# Substitutions in a minibinder against an archaeal NYN domain-containing protein

The binder covered a surface of helices, strands and loops on an NYN domain-containing protein from unclassified Archaea. This surface was rich in lysine and arginine, with exposed valine and tyrosine side chains among the charges. Every structure and effect on binding described here was computed, not measured.

Target: MIKNIIFDGNGIIYKHTIDGDGHKKRTLKKRGVRKKLKELKNYYSLYILTDGVAKIETKIRALKRMRVYKYFKKIIATYQLRMSKKKNYKVFIKAMEIWEINAKNTVFIGHDKREIKNAKKSGLTTIQTHDITKLTEL

Starting binder (85 residues): SKNLNPEEKEKAKEIEKEMEELKKLAQEFHNQFYEGDNGGIMDEELQKMLEEVHKRDDEIEKKYLALYGDQEAGDRRMNNYLPDA

Predicted complex (target, then binder):
């Protein structure tokens, strides 16, 4: 029985768009993402494990502006663990250790084939998708 | 606000230059750590590079706050000019 969901950030929860000043800005991946996260939080503990260079505080502020931060129990940027999802499956193990969750009841949802392969190697159930609004009950 | 006097416009240009320099450094870090042949492991040199990226990002944030005030600085802090994977 799945109890926990680990989400990729970019390409799953949010995307980058160009604002009026020409700078990148994080916005929700698509319409319906916020509603889906609110729905999933009723049944699962939700986490984000994300690559990227921006400080974790910057990522958190973006999630708050998108009004989805409150649905996540914890968030880790992989540089905090000094390992990347694309090249090192142990980053998933370390994240689960810190969050005190077990791979056997946890699913990783991502879009990148390399990250899905590594998540599987770490013992996680996986869902590869570009659109979480189409997810049914796990 | 977008209505800056000439001195404030010059400060804004300087901040944008600093952002471009930071983007280049952050892109170099991204290329080495996330896409490079390091087995997805951050060594001491990469850690120092990341700390410098974050330090400069903090300094830019302070300059944005001083120039634009809380609301406009908040909006610009949410703009991610750094690479994401």
């Amino acid at each position: 029985m799945i109890k926990n969901i680990i989400f990729d950030g970019n390409g799953i929860i949010y995307k980058h768009t160009i604002d009026g000043d020409g700078h990148k800005k994080r916005t929700l991946k698509k319409r319906g993402v916020r509603k889906k996260l609110k729905e999933l939080k009723n049944y699962y503990s939700l986490y984000i494990l994300t690559d990227g260079v921006a400080k974790i505080e910057t990522k958190i502020r973006a999630l708050k502006r998108m009004r989805v931060y409150k649905y996540f129990k914890k968030i880790i940027a992989t540089y905090q663990l000094r390992m990347s999802k694309k090249k090192n499956y142990k980053v998933f193990i370390k994240a689960m250790e810190i969050w005190e969750i077990n791979a056997k009841n946890t699913v990783f949802i991502g879009h990148d084939k390399r990250e899905i392969k590594n998540a599987k190697k770490s013992g996680l159930t996986t869902i590869q998708t570009h659109d979480i609004t189409k997810l049914t009950e796990l | 606000s977008k209505n800056l006097n000439p001195e404030e416009k010059e400060k804004a240009k300087e901040i944008e230059k600093e952002m471009e320099e930071l983007k280049k450094l952050a892109q170099e870090f991204h290329n080495q750590f996330y896409e490079g042949d390091n087995g997805g492991i951050m060594d001491e040199e990469l850690q120092k590079m990341l700390e410098e990226v974050h330090k400069r990002d903090d300094e830019i944030e302070k300059k944005y706050l001083a120039l634009y005030g809380d609301q406009e600085a908040g909006d610009r802090r949410m703009n991610n000019y750094l690479p994401d994977a």

Each candidate was made from, and compared with, the best design so far, called the working design. Residues belong to the binder unless identified as the target's.

1. Changing aspartate 75 to glutamate and methionine 78 to tyrosine made no appreciable difference to predicted binding. Neither helix 3 residue had touched the target consistently. Glu75 only grazed target Arg61 and Arg65, and Tyr78 found no partner. The starting binder remained the working design.

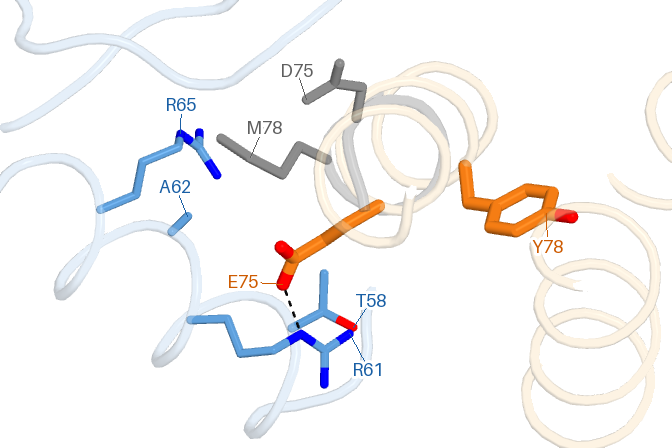
Methionine 78 to tyrosine and aspartate 75 to glutamate, with the old binder superposed on the new pose, showing old side chains in gray, new ones in orange, and target Thr58, Arg61, Ala62 and Arg65 in blue. In every panel, a dashed line is a polar contact in that particular model; only those that persist from model to model count as bonds in the text.

2. The candidate changing glutamate 16 to threonine and arginine 76 to tyrosine was judged equivalent in modelled binding and was not kept. Position 16, in helix 1, made no stable contact with either side chain. In helix 3, Tyr76 gave up a salt bridge to target Asp21, suggesting that this bridge contributed little.

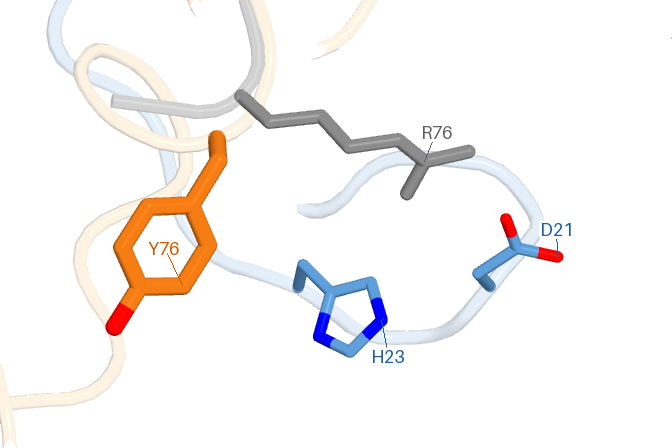
Arginine 76 to tyrosine, with target Asp21 and His23.

3. Computationally, the binder carrying glycine 39 to serine and aspartate 75 to tyrosine bound comparably to the working design, which was retained. Loop residue 39 still brushed target Lys87 and Asn88, and position 75 remained unengaged despite its new ring.

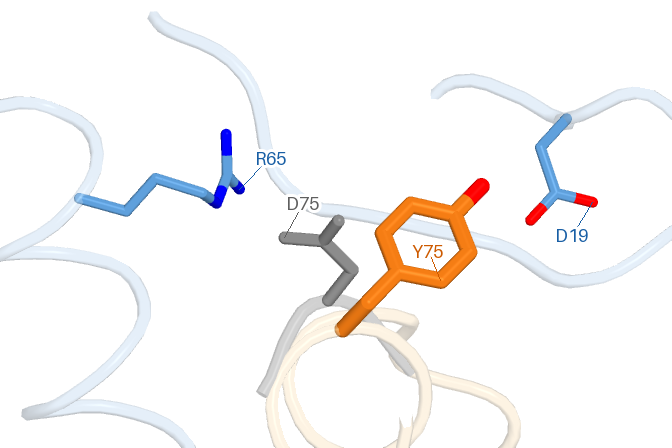
Aspartate 75 to tyrosine, with target Asp19 and Arg65.

4. The predicted effect of glutamate 61 to glutamine and aspartate 84 to glutamate was to strengthen binding. Gln61, in helix 2, lost a salt bridge to target Arg61. In the C-terminal tail, Glu84 stayed against target His16 but paired with target Lys24 instead of Lys59, perhaps through its longer reach. Arg76 left target Asp21 for His23, and Asn80 gained a hydrogen bond to the backbone of target Gly22. Neither substitution was tested alone, and both entered the working design.

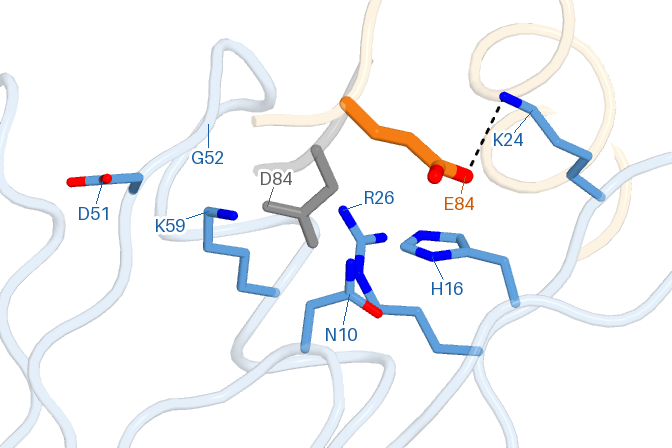
Aspartate 84 to glutamate, with target residues including His16, Lys24 and Lys59.

5. With histidine 54 to phenylalanine, glutamine 71 to tryptophan and arginine 77 to leucine, the target was expected to be held far more weakly. Phe54, in helix 2, still lay against target Lys55 and Tyr79, but its nonpolar ring could not reproduce histidine's hydrogen bond to the backbone of target Val53. In helix 3, Trp71 lost contact with target Arg61, and Leu77 lost both packing and hydrogen bonding with target His23. Any of these losses could have mattered, and the candidate was discarded.

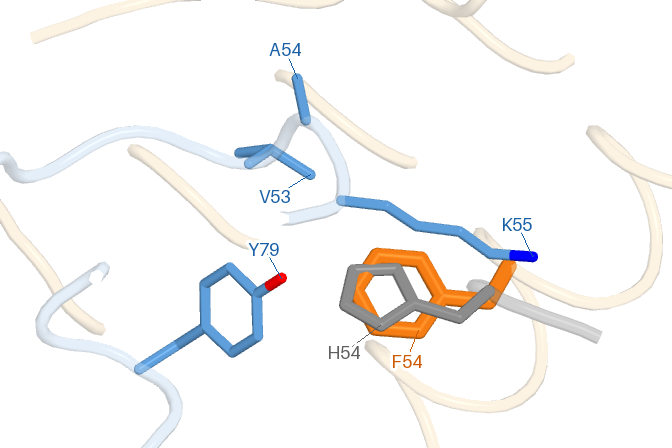
Histidine 54 to phenylalanine, with target Val53, Ala54, Lys55 and Tyr79.

6. Changing tyrosine 34 to glutamate and methionine 42 to leucine brought a loss in predicted binding. Glu34, in helix 1, kept the hydrogen bond to the backbone of target Gly52 and paired with target Lys86. However, it lost the ring's packing against target Gly52 and Ser84 and placed a possibly repulsive charge beside target Asp51. Loop residue Leu42 held target Arg82 but no longer reached target Tyr79. Neither substitution was kept.

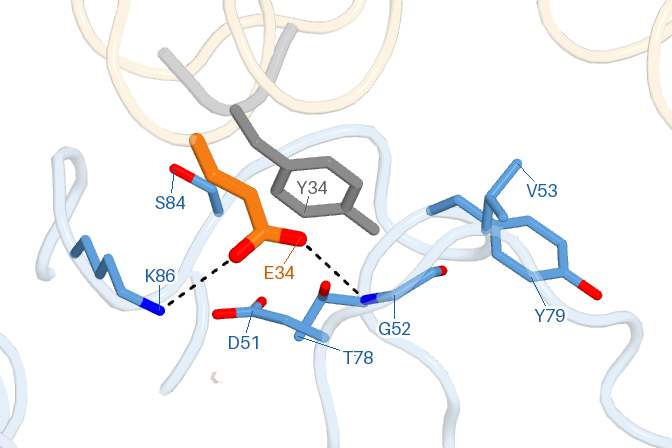
Tyrosine 34 to glutamate, with target residues including Asp51, Gly52, Ser84 and Lys86.

7. The candidate changing glutamate 44 to aspartate and aspartate 58 to serine, both in helix 2, was judged equivalent in computed binding and was set aside. Ser58 replaced a salt bridge to target Lys55 with a hydrogen bond. Previously unengaged, position 44 formed a salt bridge with target Arg82, while Gln47 lost its hydrogen bond to that arginine. These exchanges may have balanced.

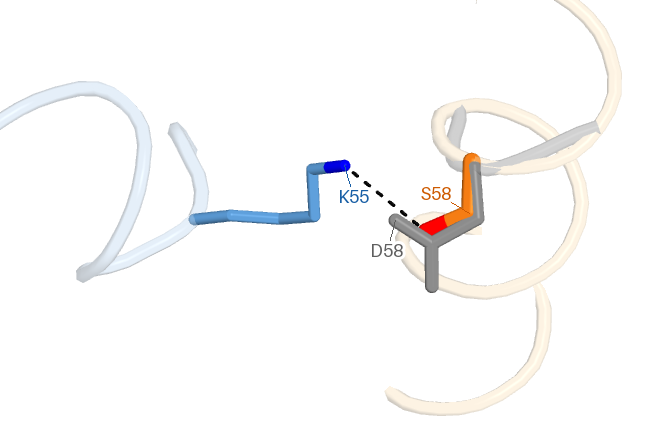
Aspartate 58 to serine, with target Lys55.

8. In the models, the binder carrying methionine 42 to leucine and glutamine 71 to leucine bound less favorably than the working design and was dropped. Leu42 preserved contact with target Tyr79 and Arg82, whereas Leu71 lost target Arg61. Elsewhere, Glu72 lost its salt bridge to target Arg65, and Asp57 and Asp58 no longer rested against target Lys55. Other contacts formed, leaving the cause unclear.

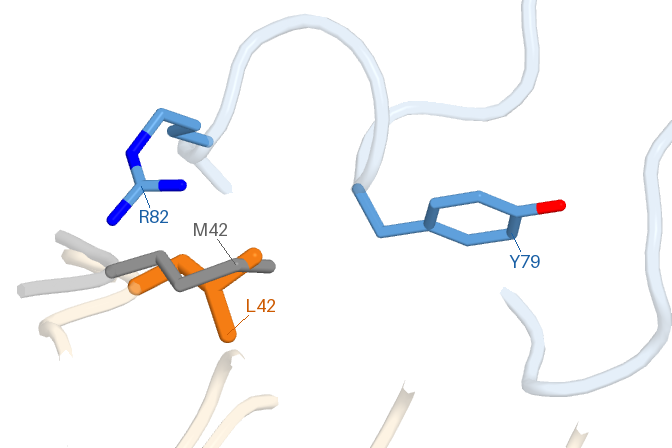
Methionine 42 to leucine, with target Tyr79 and Arg82.

9. The computed effect of leucine 50 to methionine, glutamate 84 to lysine and alanine 85 to valine was to leave binding about as it was. Met50, in helix 2, still covered target Tyr79. Lys84 remained on target His16 but faced target Lys24 with a like charge. Terminal Val85 kept target Asp51, added contact with target Gly52 and hydrogen-bonded through its backbone to target Asn10, possibly compensating. The working design was unchanged.

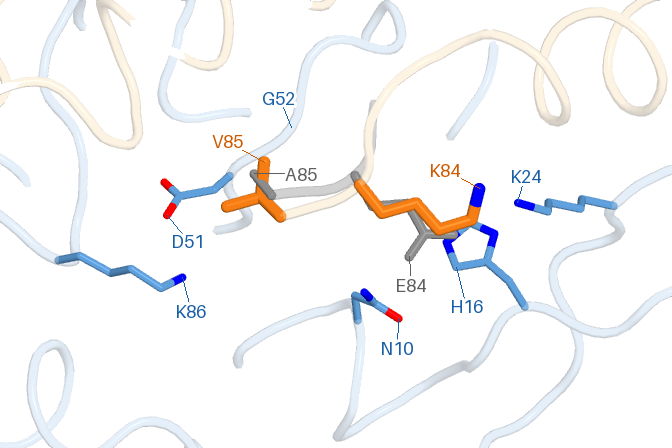
Alanine 85 to valine and glutamate 84 to lysine, with target residues including Asn10, His16, Lys24 and Gly52.

10. With tyrosine 34 to glutamine and aspartate 58 to tyrosine, a weaker hold on the target was predicted. Gln34 still touched target Asp51 but lost target Gly52 and Ser84, while Tyr58 abandoned target Lys55. Both positions thus shed interactions without replacing them, and neither substitution was retained.

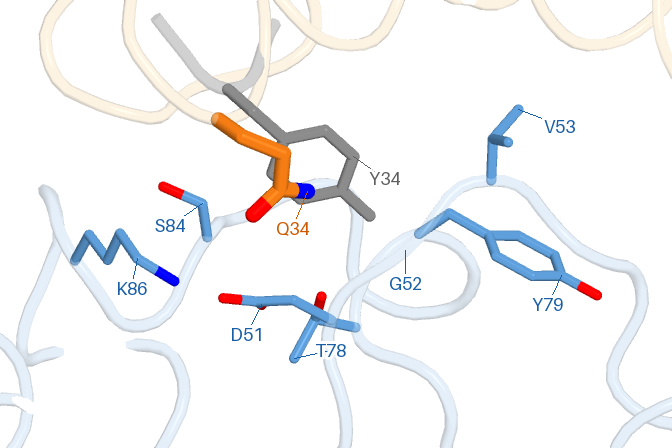
Tyrosine 34 to glutamine, with target residues including Asp51, Gly52 and Ser84.

11. Changing glutamate 72 to tyrosine and asparagine 79 to glutamate reduced predicted binding. Tyr72 traded a salt bridge with target Arg65 for a hydrogen bond to target Asp21. Glu79 left target Lys24 for the target's Arg65 and Arg26 backbone. The new partners may have suited helix 3 less well, and the candidate was rejected.

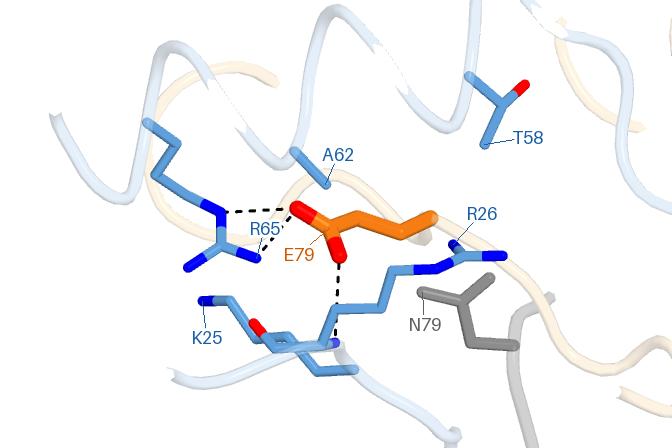
Asparagine 79 to glutamate, with the old binder superposed on the new pose and target residues including Lys25, Arg26 and Arg65.

12. The candidate changing glutamine 71 to methionine and alanine 85 to serine was judged worse in modelled binding and was not adopted. Met71 lost target Arg61, while Ser85, like alanine, simply lay against target Asp51. The loss of packing at target Lys55 and of the Gly36 hydrogen bond to target Lys87 may have contributed, despite gains elsewhere.

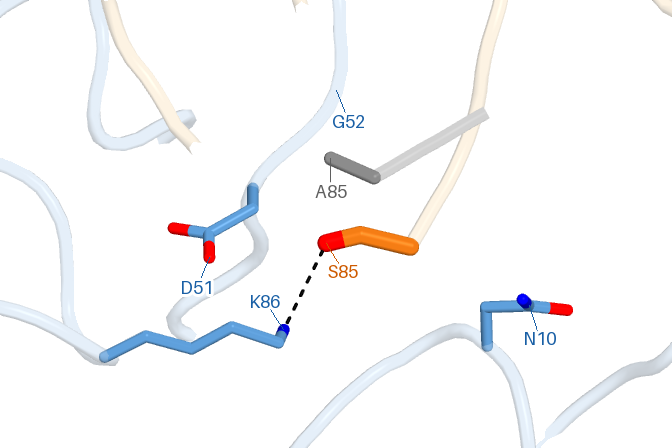
Alanine 85 to serine, with target Asn10, Asp51, Gly52 and Lys86.

13. Computationally, the binder carrying glutamate 35 to aspartate, aspartate 37 to lysine and leucine 82 to phenylalanine bound less well than the working design, which was kept. Asp35, ending helix 1, lost its backbone hydrogen bond to target Lys87. Loop residue 37 lost a marginal contact with the same lysine, perhaps through charge repulsion. In the tail, the larger Phe82 merely preserved contact with target Ala54.

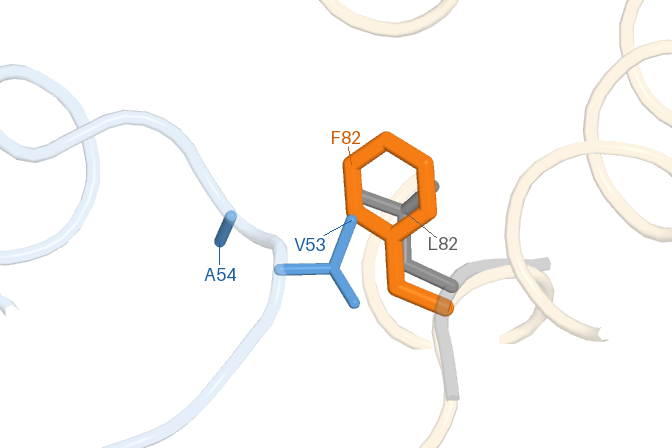
Leucine 82 to phenylalanine, with target Val53 and Ala54.

14. The predicted effect of aspartate 58 to glutamate, glutamate 72 to aspartate and leucine 82 to arginine was to weaken binding. Glu58 lost the salt bridge to target Lys55 despite retaining its charge, suggesting that length mattered there. Asp72 still paired with target Arg65, and Arg82 moved from target Ala54 to His16. None was carried forward.

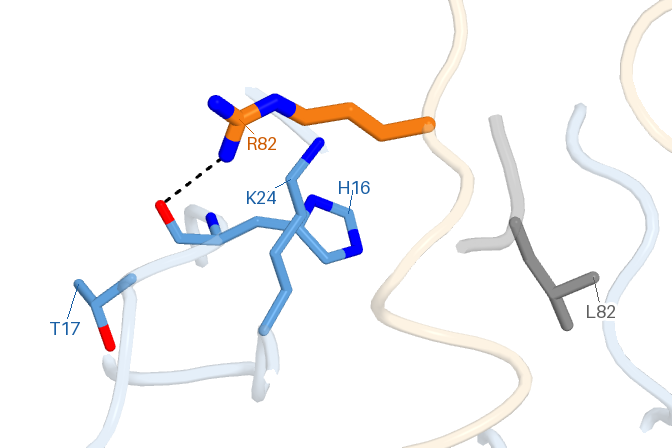
Leucine 82 to arginine, with the old binder superposed on the new pose and target His16, Thr17 and Lys24.

15. With aspartate 58 to serine, glutamine 71 to leucine and alanine 85 to aspartate, the target was expected to be held more tightly. Ser58 again hydrogen-bonded to target Lys55, and this time Leu71 maintained contact with target Arg61. Whereas alanine had touched only target Asp51, Asp85 formed salt bridges with target Arg26 and Lys59, a hydrogen bond to target Tyr14, and hydrogen bonds from its backbone to target Asn10 and His16. A carboxylate plausibly suited this basic site, although its contribution was not isolated. All three substitutions entered the working design.

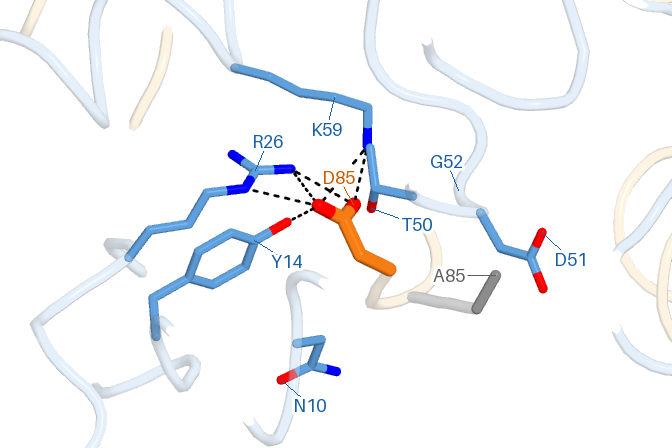
Alanine 85 to aspartate, with the old binder superposed on the new pose and target residues including Asn10, Tyr14, Arg26 and Lys59.

16. Changing alanine 26 to isoleucine and glutamine 47 to leucine brought a large loss in predicted binding. Ile26, in helix 1, made fuller contact with target Val53, but Leu47, in helix 2, could not hydrogen-bond to target Arg82 and scarcely reached it. Arg76, Asn80 and Pro83 also lost contacts with target His23, Gly22 and Val53, respectively. Either substitution could have been responsible, and both were discarded.

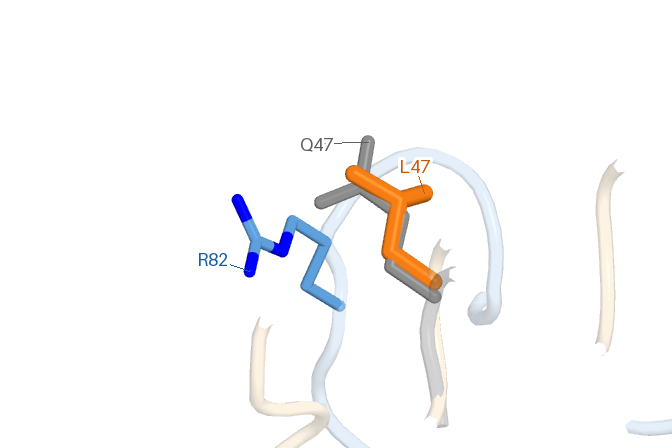
Glutamine 47 to leucine, with target Arg82.

Candidate 15 was the best design overall, with a confidently modelled interface and better predicted binding than the start. It combined Gln61 and Glu84 from candidate 4 with Ser58, Leu71 and Asp85.

Final binder: SKNLNPEEKEKAKEIEKEMEELKKLAQEFHNQFYEGDNGGIMDEELQKMLEEVHKRDSEIQKKYLALYGDLEAGDRRMNNYLPED

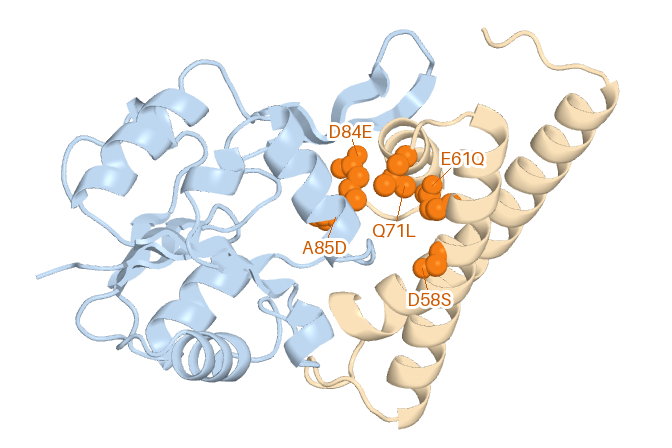
The final complex, with the target in pale blue, the binder in pale orange and side chains differing from the start as orange spheres.

The predictions favored an acidic tail, with Glu84 facing target Lys24 and Asp85 engaging target Arg26 and Lys59. Nonpolar side chains supplied much of the packing: Phe33, Met42 and Leu50 around target Tyr79, and Phe29, Leu82 and Pro83 over target Val53 and Ala54. The favored designs kept residues that both packed and hydrogen-bonded, notably Tyr34, Gln47, His54 and Asn79, along with Glu72 opposite target Arg65. They also had a short polar residue at position 58, beside target Lys55, and a residue at position 71 that reached target Arg61.

The predictions disfavored candidates that removed the ring at position 34, made positions 47 or 54 nonpolar, lengthened residue 58, or replaced Met42 or Leu82. Because substitutions always came in groups, these preferences for individual positions remained inferences.